# Substitutions in a minibinder against a Bacillales DUF1036 protein

The target is a DUF1036 domain-containing protein from Bacillales, and the sequence used may represent a single domain of it. The site is a surface of strands and loops that mixes aromatic, aliphatic and charged side chains.

Target sequence: MPLHFRNDTGKTIWVAIAYRDDRCTGSKWRKEGWWKIGPRSSKTVYSESAKNKTFSFFAHDEGYNHTWPKRVDAYTELPNHIFDRCWDEPGGERRGMGDFTSHASDYTMELYF

Starting design, a helical minibinder of 86 residues: DYAALLGPPGMSPEARRRVFRREAARLFRRLDELEREARATGGRDPANARERRRVVEQLLELYRANNGGDDENELDIRELENYLAQ

Computed backbone of the complex, before any changes:
């Protein structure tokens, strides 16, 4: 029932996601990272149902030579270590995240160059 | 004891990863707070410096306890060790 990211590149990528969390103050969103995904591999990044949920994400390869998304919907600071915190909490580099909505309970976002 | 936290027999690899990530995120949040405080005091608070070292030691214990579940840990372990060697 989860959200997955598939790395359809020949490079390692790191993924951060965000989703609504009413327990957070401010925006009511939570941000999490990182999942390191090897070349041509997938990882589950959200273990609950993705059905009718809007997520946001940011991803990069080694050295930030490629980043996703190409169209940014909102900005937040993302640390360079494992994190799980409310969207409005500071710390890290300002990165542009992109929104998507899943209509499936088990959904895969595919990343390529 | 992080070995107990991460590994009752029968815990799925996914559940273990979730527990690991939650605790790592908690410790890194604390470290970030302490580093912000240290910048505010010019690095001159010995209690802050001791607490930062303690948190990094906890992170290292956590990462080592997770060593069979994720190949990416070795580089993170080296970075934490380097922090403590300063």
């Amino acid at each position: 029932m989860p959200l997955h990211f598939r790395n359809d590149t020949g490079k390692t990528i790191w993924v951060a996601i965000a989703y609504r969390d009413d327990r957070c103050t401010g925006s009511k969103w939570r941000k999490e990272g990182w999942w390191k995904i090897g070349p041509r591999s997938s990882k589950t990044v959200y273990s609950e149902s993705a059905k009718n949920k809007t997520f946001s994400f940011f991803a990069h390869d080694e050295g930030y030579n490629h980043t996703w998304p190409k169209r940014v919907d909102a900005y937040t600071e993302l640390p360079n270590h494992i994190f799980d915190r409310c969207w409005d909490e500071p710390g890290g580099e300002r990165r542009g995240m992109g929104d998507f909505t899943s209509h499936a309970s088990d959904y895969t976002m595919e990343l390529y160059f | 004891d992080y070995a107990a936290l991460l590994g009752p027999p029968g815990m799925s690899p996914e559940a273990r990863r979730r527990v690991f990530r939650r605790e790592a995120a908690r410790l890194f949040r604390r470290l970030d707070e302490l580093e912000r405080e240290a910048r505010a005091t010019g690095g001159r608070d010995p209690a802050n410096a001791r607490e930062r070292r303690r948190v990094v030691e906890q992170l290292l214990e956590l990462y080592r306890a997770n060593n069979g579940g994720d190949d990416e840990n070795e580089l993170d372990i080296r970075e934490l060790e380097n922090y403590l060697a300063q």

All structures and outcomes here are computed predictions, and none has been tested experimentally. Each mutant is built on, and compared with, the best design so far, called the working design.

## Helix 2 and the surrounding positions

The first mutant combines F28→I, D32→Y and E72→Q. On binder helix 2, F28 rests against target H81, while D32 hydrogen-bonds to that histidine and forms a salt bridge with target R85. E72, on helix 4, touches target K36 and pairs with target K43. The mutant is a far poorer predicted binder and is dropped. It cannot be placed reliably on the target, so the loss of the ring and the acidic groups is only a possible cause.

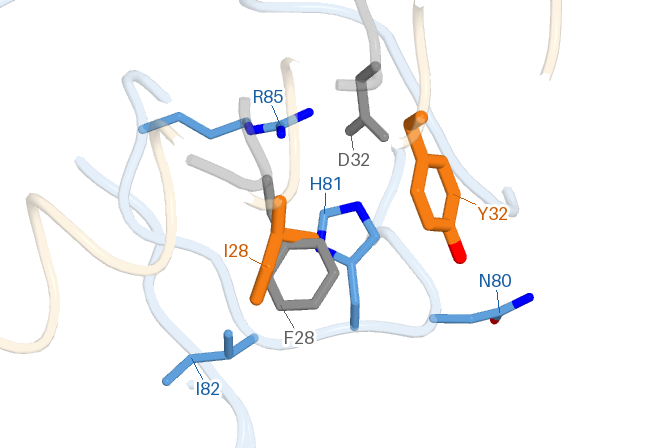
D32→Y and F28→I near target N80, H81, I82 and R85, with old side chains in gray, new ones in orange and target residues in blue. Here and below, any dashes link polar atoms that lie close in one sampled model; the discussion ignores those that don't recur across predictions.

R17→E on helix 2 comes with the loop substitutions N67→P and G68→D, all at positions lacking a persistent target contact. Predicted binding is stronger, and this becomes the working design. E17 forms a salt bridge with target K43, and binder D70 gains one with target K36. Binder R36 reaches target P90, although it also nears the positive target R85, while binder R29 no longer sits close to target R30. Better charge matching plausibly helps, but no substitution is tested alone.

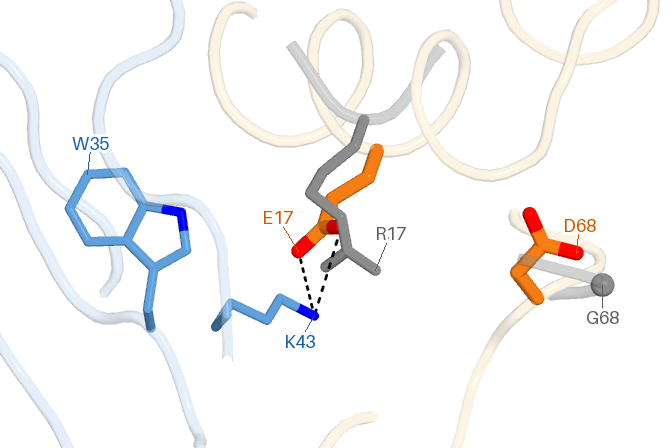
R17→E and G68→D, with target W35 and K43.

Next, R21→Y is paired with F28→K. Binder R21, on helix 2, hydrogen-bonds to the backbone of target G33 and W34 and lies against target W35, while F28 meets target H81. The calculation strongly disfavors the pair. No dependable pose emerges, perhaps because tyrosine cannot reproduce arginine's hydrogen bonding and lysine offers the histidine no flat surface.

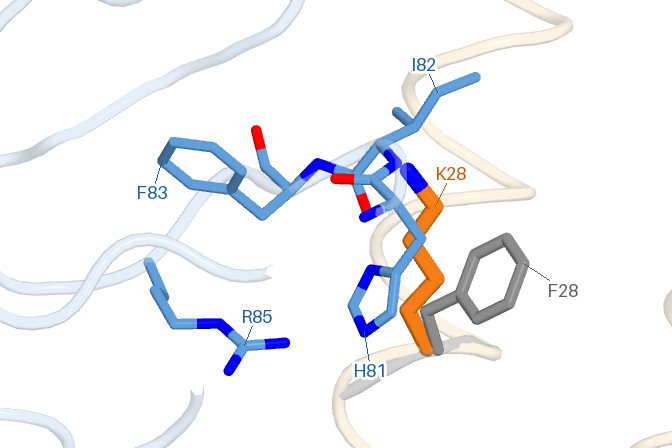
F28→K, overlaid on the earlier pose, with target H81, I82, F83 and R85.

P8→A, in a loop, and N73→T, in helix 4, replace residues that make no lasting contact with the target. Together they are predicted to be beneficial, and both are carried forward. Neither new residue engages the target, so the contacts do not explain the gain.

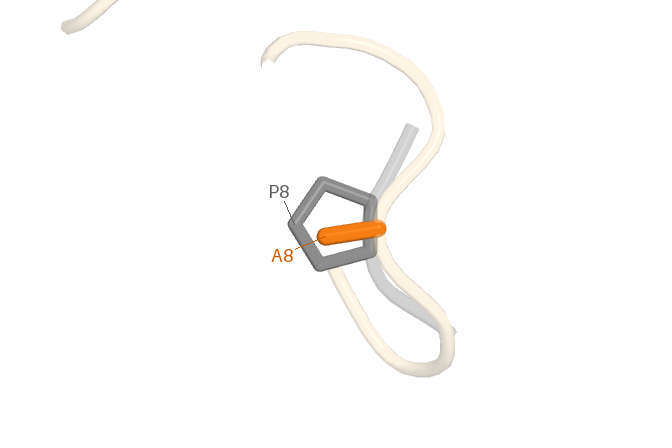
P8→A, with no target residue near enough to draw.

## The helix 2 face opposite target W35 and H81

R21→K, F28→L and R36→K alter the binder residues that meet target G33 to W35, H81 and P90, respectively. This mutant is inferior by the score and is set aside. K21 keeps the backbone hydrogen bonds and the contact with target W35, L28 still meets target H81, and both reach target I82. However, the lysine at binder position 36 leaves target P90, and binder E72 loses a hydrogen bond to target W14. These peripheral losses may outweigh the added packing.

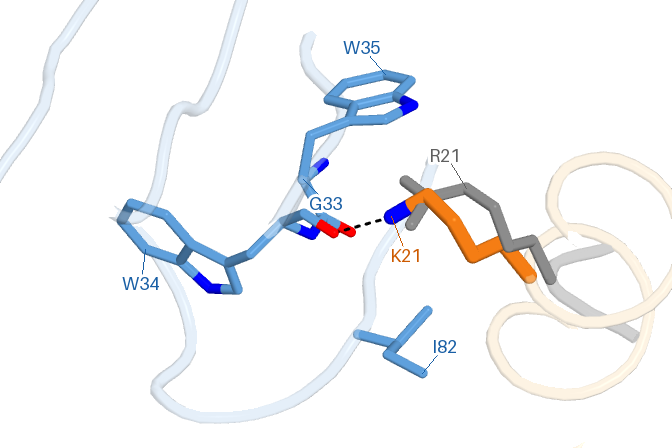
R21→K beside target G33, W34, W35 and I82.

Three binder arginines change in R21→W, R29→K and R36→Y. R21 holds the target backbone, R29 lies along target R85 and pairs with target E89, and R36 touches target P90. Predicted binding is much weaker. K29 preserves its contacts, but Y36 makes none. W21 keeps the hydrogen bond to target G33 while trading target W34 and W35 for E32 and I82 to D84, and binder F20 comes away from target I82. The bulky indole may be crowding its neighbor out.

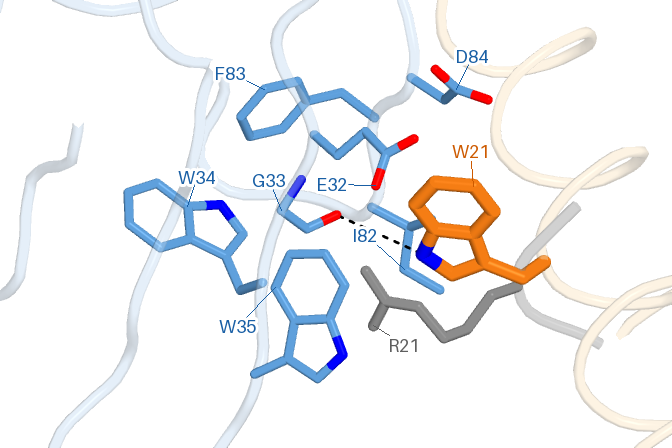
R21→W among target E32 to W35 and I82 to D84.

## Helices 2 and 4 around the target lysines

E17→V and E72→R remove two acids: E17 pairs with target K43, and E72 at this stage pairs with target K36 and hydrogen-bonds to target W14. The combination is predicted to be highly deleterious. V17 loses touch with the target, and R72 merely rests against target K36, which also loses its salt bridge to binder D70. The lysines probably favor a negatively charged binder surface.

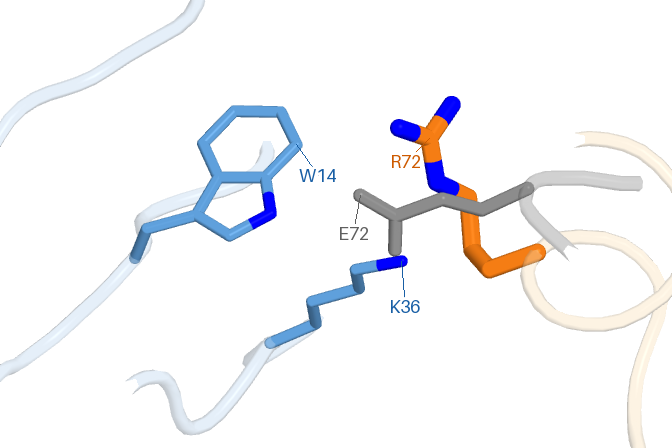
E72→R beside target W14 and K36.

F20→I and R21→E affect adjacent binder residues, one leaning on target I82 and the other holding target G33 to W35. The result is far inferior by the score. The binder's position is uncertain, but glutamate cannot donate the hydrogen bonds that arginine does, which is a likely contributor.

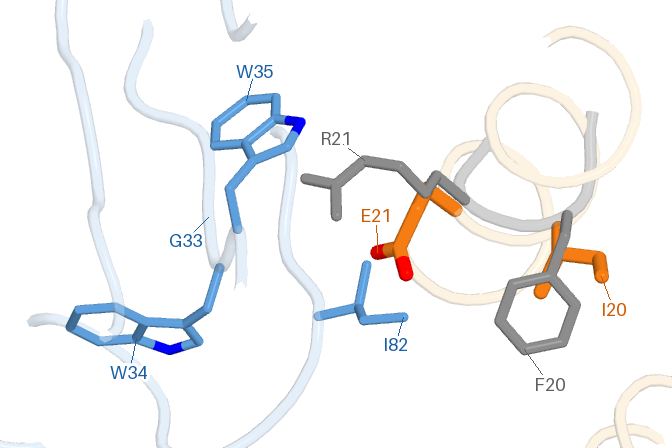
R21→E and F20→I, overlaid on the earlier pose, with target G33, W34, W35 and I82.

In R29→A, D71→N and E72→Y, each original residue forms a salt bridge: R29 with target E89, and the two helix 4 acids with target K36. E72 also bonds to target W14. The mutant is a poorer predicted binder and is not kept. The pose shifts, leaving A29 grazing target R85 and N71 grazing target K36. Y72 lies against target W14 and hydrogen-bonds to it through the binder backbone, which apparently does not make up for the lost ion pairs.

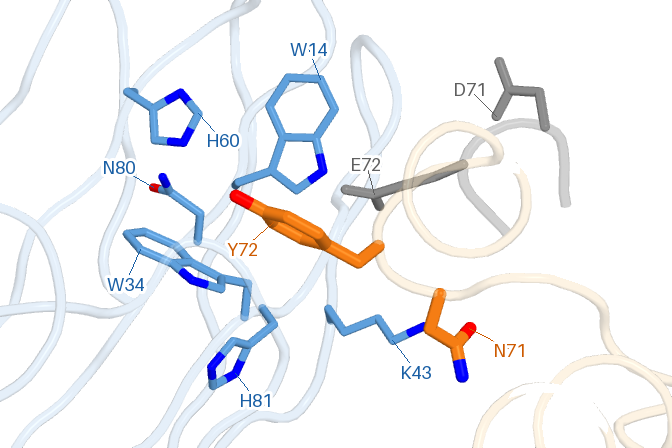
E72→Y and D71→N, with the old binder overlaid on the new pose, near target W14, W34, K43 and H60.

E17→I, D32→E and N66→F change the partner of target K43, the partner of target H81 and R85, and a loop residue without stable contacts. The calculation disfavors them by a wide margin. I17 makes no contact, and the glutamate at binder position 32 keeps target R85 but loses the histidine. Binder R36 and D70 also disengage. Aspartate's shorter reach may suit this spot, although the lost pairing with target K43 could matter as much.

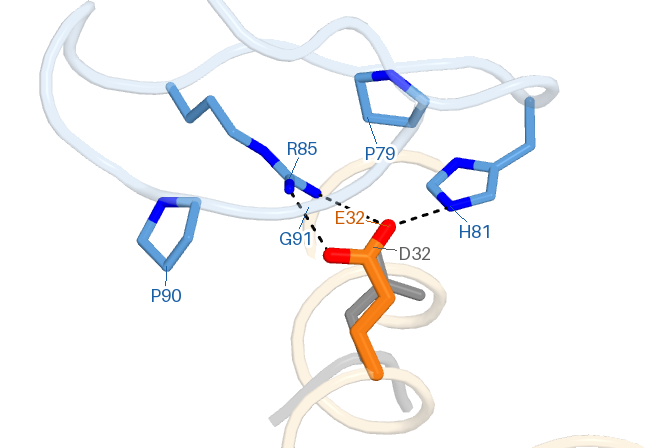
D32→E with target P79, H81, R85, P90 and G91.

R21→L and F28→I put aliphatic residues where the binder meets target G33 to W35 and H81. Predicted binding is far weaker, and no trustworthy complex is obtained. Leucine's side chain cannot hydrogen-bond, and branched isoleucine may fit the histidine less well than a ring.

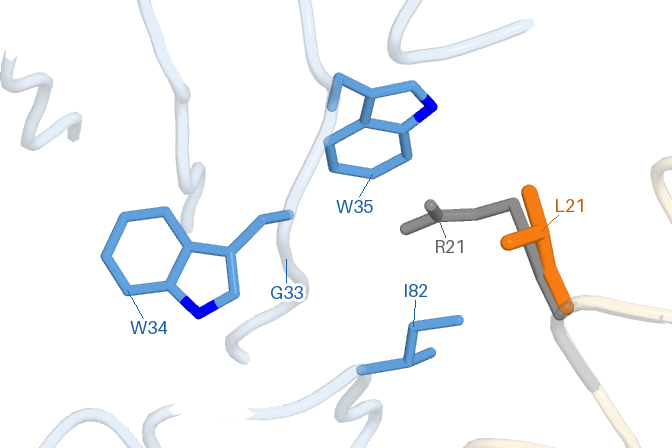
R21→L, overlaid on the earlier pose, with target G33, W34, W35 and I82.

L75→A and D76→M lie on helix 4, where neither original residue consistently touches the target. This mutant is a better predicted binder and becomes the working design. The new residues also stay off the target, but nearby binder E72 now lies against target W14 and K36, giving up its salt bridge with the latter. An indirect adjustment of helix 4 is a possible explanation.

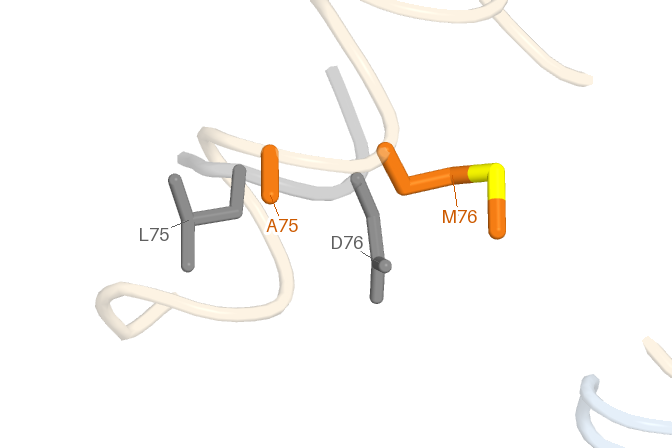
L75→A and D76→M, with no target residue near enough to draw.

## Contacts along target H81 to P90 and beside W14

E17→Q, F28→Y and R29→E replace the binder's contacts with target K43, with H81, and with R85 and E89, respectively. They are predicted to be strongly deleterious. Y28 still meets the histidine, but Q17 forms no contact and E29 sits near the negative target E89. The charge changes therefore seem the likelier cause.

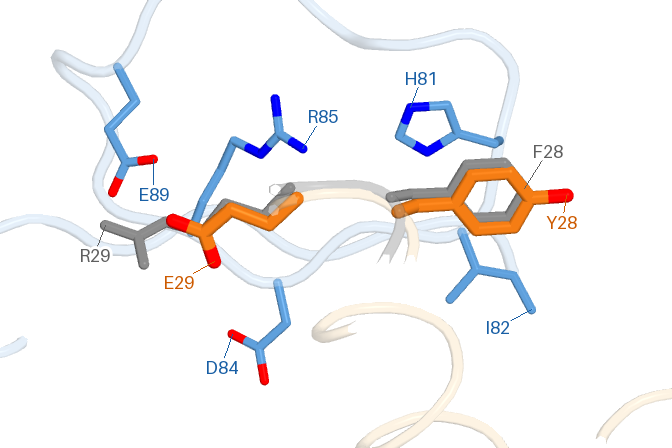
R29→E and F28→Y with target H81, I82, D84, R85 and E89.

R29→D is combined with E72→Y. R29 spans target R85 and E89, while E72 touches target W14 and K36 and hydrogen-bonds to the former. By the score, the mutant is greatly inferior. D29 forms a salt bridge with target R85, and Y72 keeps the packing without the hydrogen bond, while binder R36 leaves target P90. The new ion pair evidently fails to offset these losses.

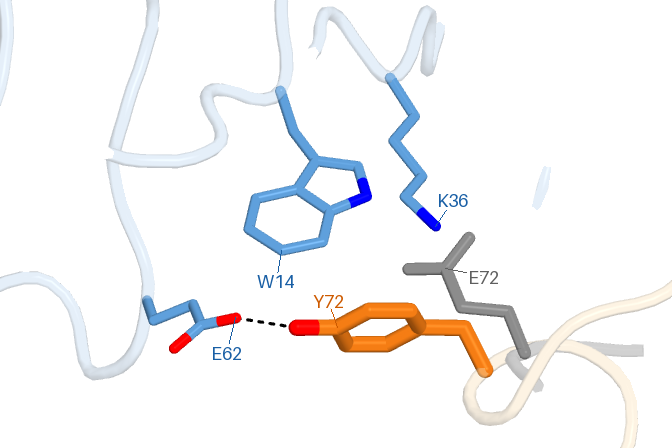
E72→Y beside target W14, K36 and E62.

F20→V, A25→E and F28→N alter the nonpolar face of helix 2, which covers target I82, F83 and D84, and H81 at these positions. The mutant is a much poorer predicted binder, with no well-defined placement. Removing both rings probably reduces packing, and glutamate would bring bulk and like charge next to target D84.

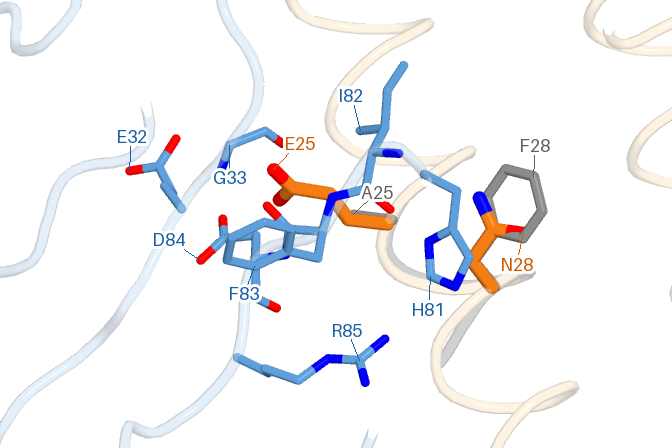
A25→E and F28→N, overlaid on the earlier pose, with target E32, G33 and H81 to R85.

R21→E, A24→T and D32→E change the binder residues at target G33 to W35, at I82, and at H81 and R85. The calculation heavily disfavors this set. The binder adopts a different pose, in which positions 21 and 24 make no stable contact and position 32 hydrogen-bonds to target T54 and T101. This suggests that the original residues together help fix the binder's placement.

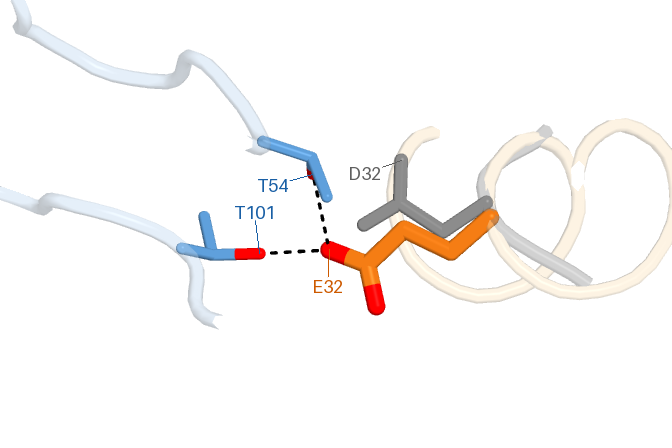
D32→E, with the old binder overlaid on the new pose, near target T54 and T101.

Y63→L replaces a helix 3 residue that only brushes target I82, and D71→Q replaces an acid paired with target K36. Predicted binding is weaker, so neither is retained. Both new residues lie clear of the target, and binder E72 leaves target W14 to form a salt bridge with target K36. By satisfying the lysine, D71 may free E72 for the tryptophan.

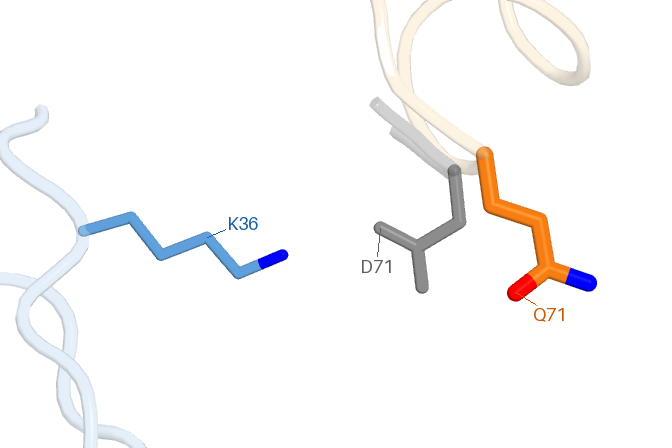
D71→Q beside target K36.

F20→Y, R29→P and R36→E run along helix 2, at its contacts with target I82, with R85 and E89, and with P90. The mutant is far inferior by the score, and its pose is unresolved. Proline may distort the helix, in addition to removing the charge that pairs with target E89.

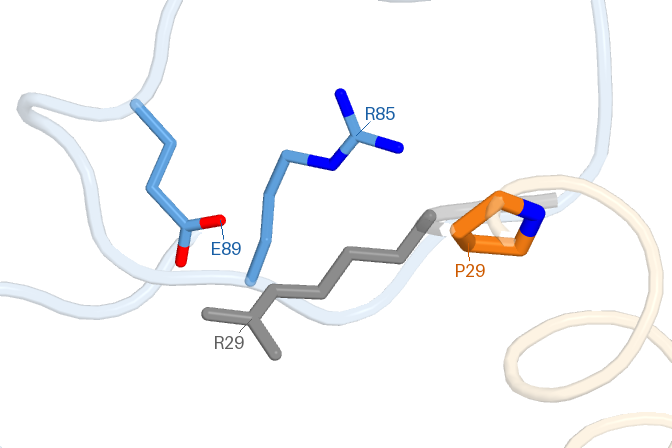
R29→P with target R85 and E89.

## The whole interface

The best design carries P8→A, R17→E, N67→P, G68→D, N73→T, L75→A and D76→M. It is a far better predicted binder than the starting design, and its interface is modelled with confidence.

Final sequence: DYAALLGAPGMSPEARERVFRREAARLFRRLDELEREARATGGRDPANARERRRVVEQLLELYRANPDGDDETEAMIRELENYLAQ

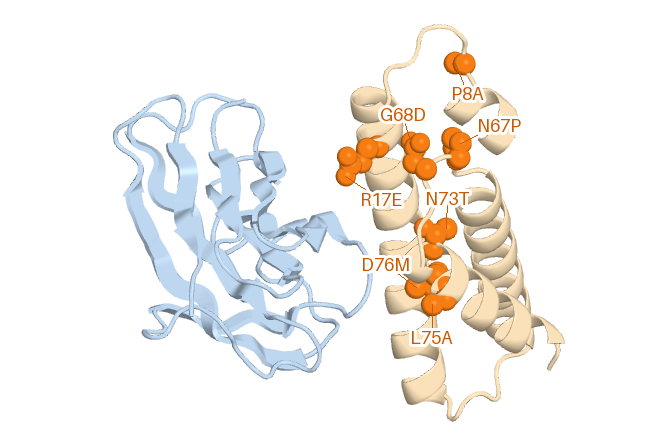
The final complex, with the target in pale blue, the binder in pale orange and side chains that differ from the start as orange spheres.

The predictions favor a binder whose helix 2 carries most of the interface. Arginine at position 21 bonds to the backbone of target G33 and W34 and lies against W35. Phenylalanines at 20 and 28, with small alanines at 24 and 25, cover target H81 to D84. Arginine at 29 pairs with target E89, aspartate at 32 engages target H81 and R85, and arginine at 36 reaches target P90. Acids are favored opposite the lysines: binder E17 at target K43, binder D70 and D71 at target K36, and binder E72 between that lysine and target W14.

Disfavored mutants remove these acids, put an acid or proline at position 29, or replace R21 or the phenylalanines, even with similar residues. Because substitutions always come in groups, each individual preference is an inference. Every predicted gain comes from changing positions that had no stable target contact, so the calculations favor preserving the contact residues while adjusting the charge and structure around them.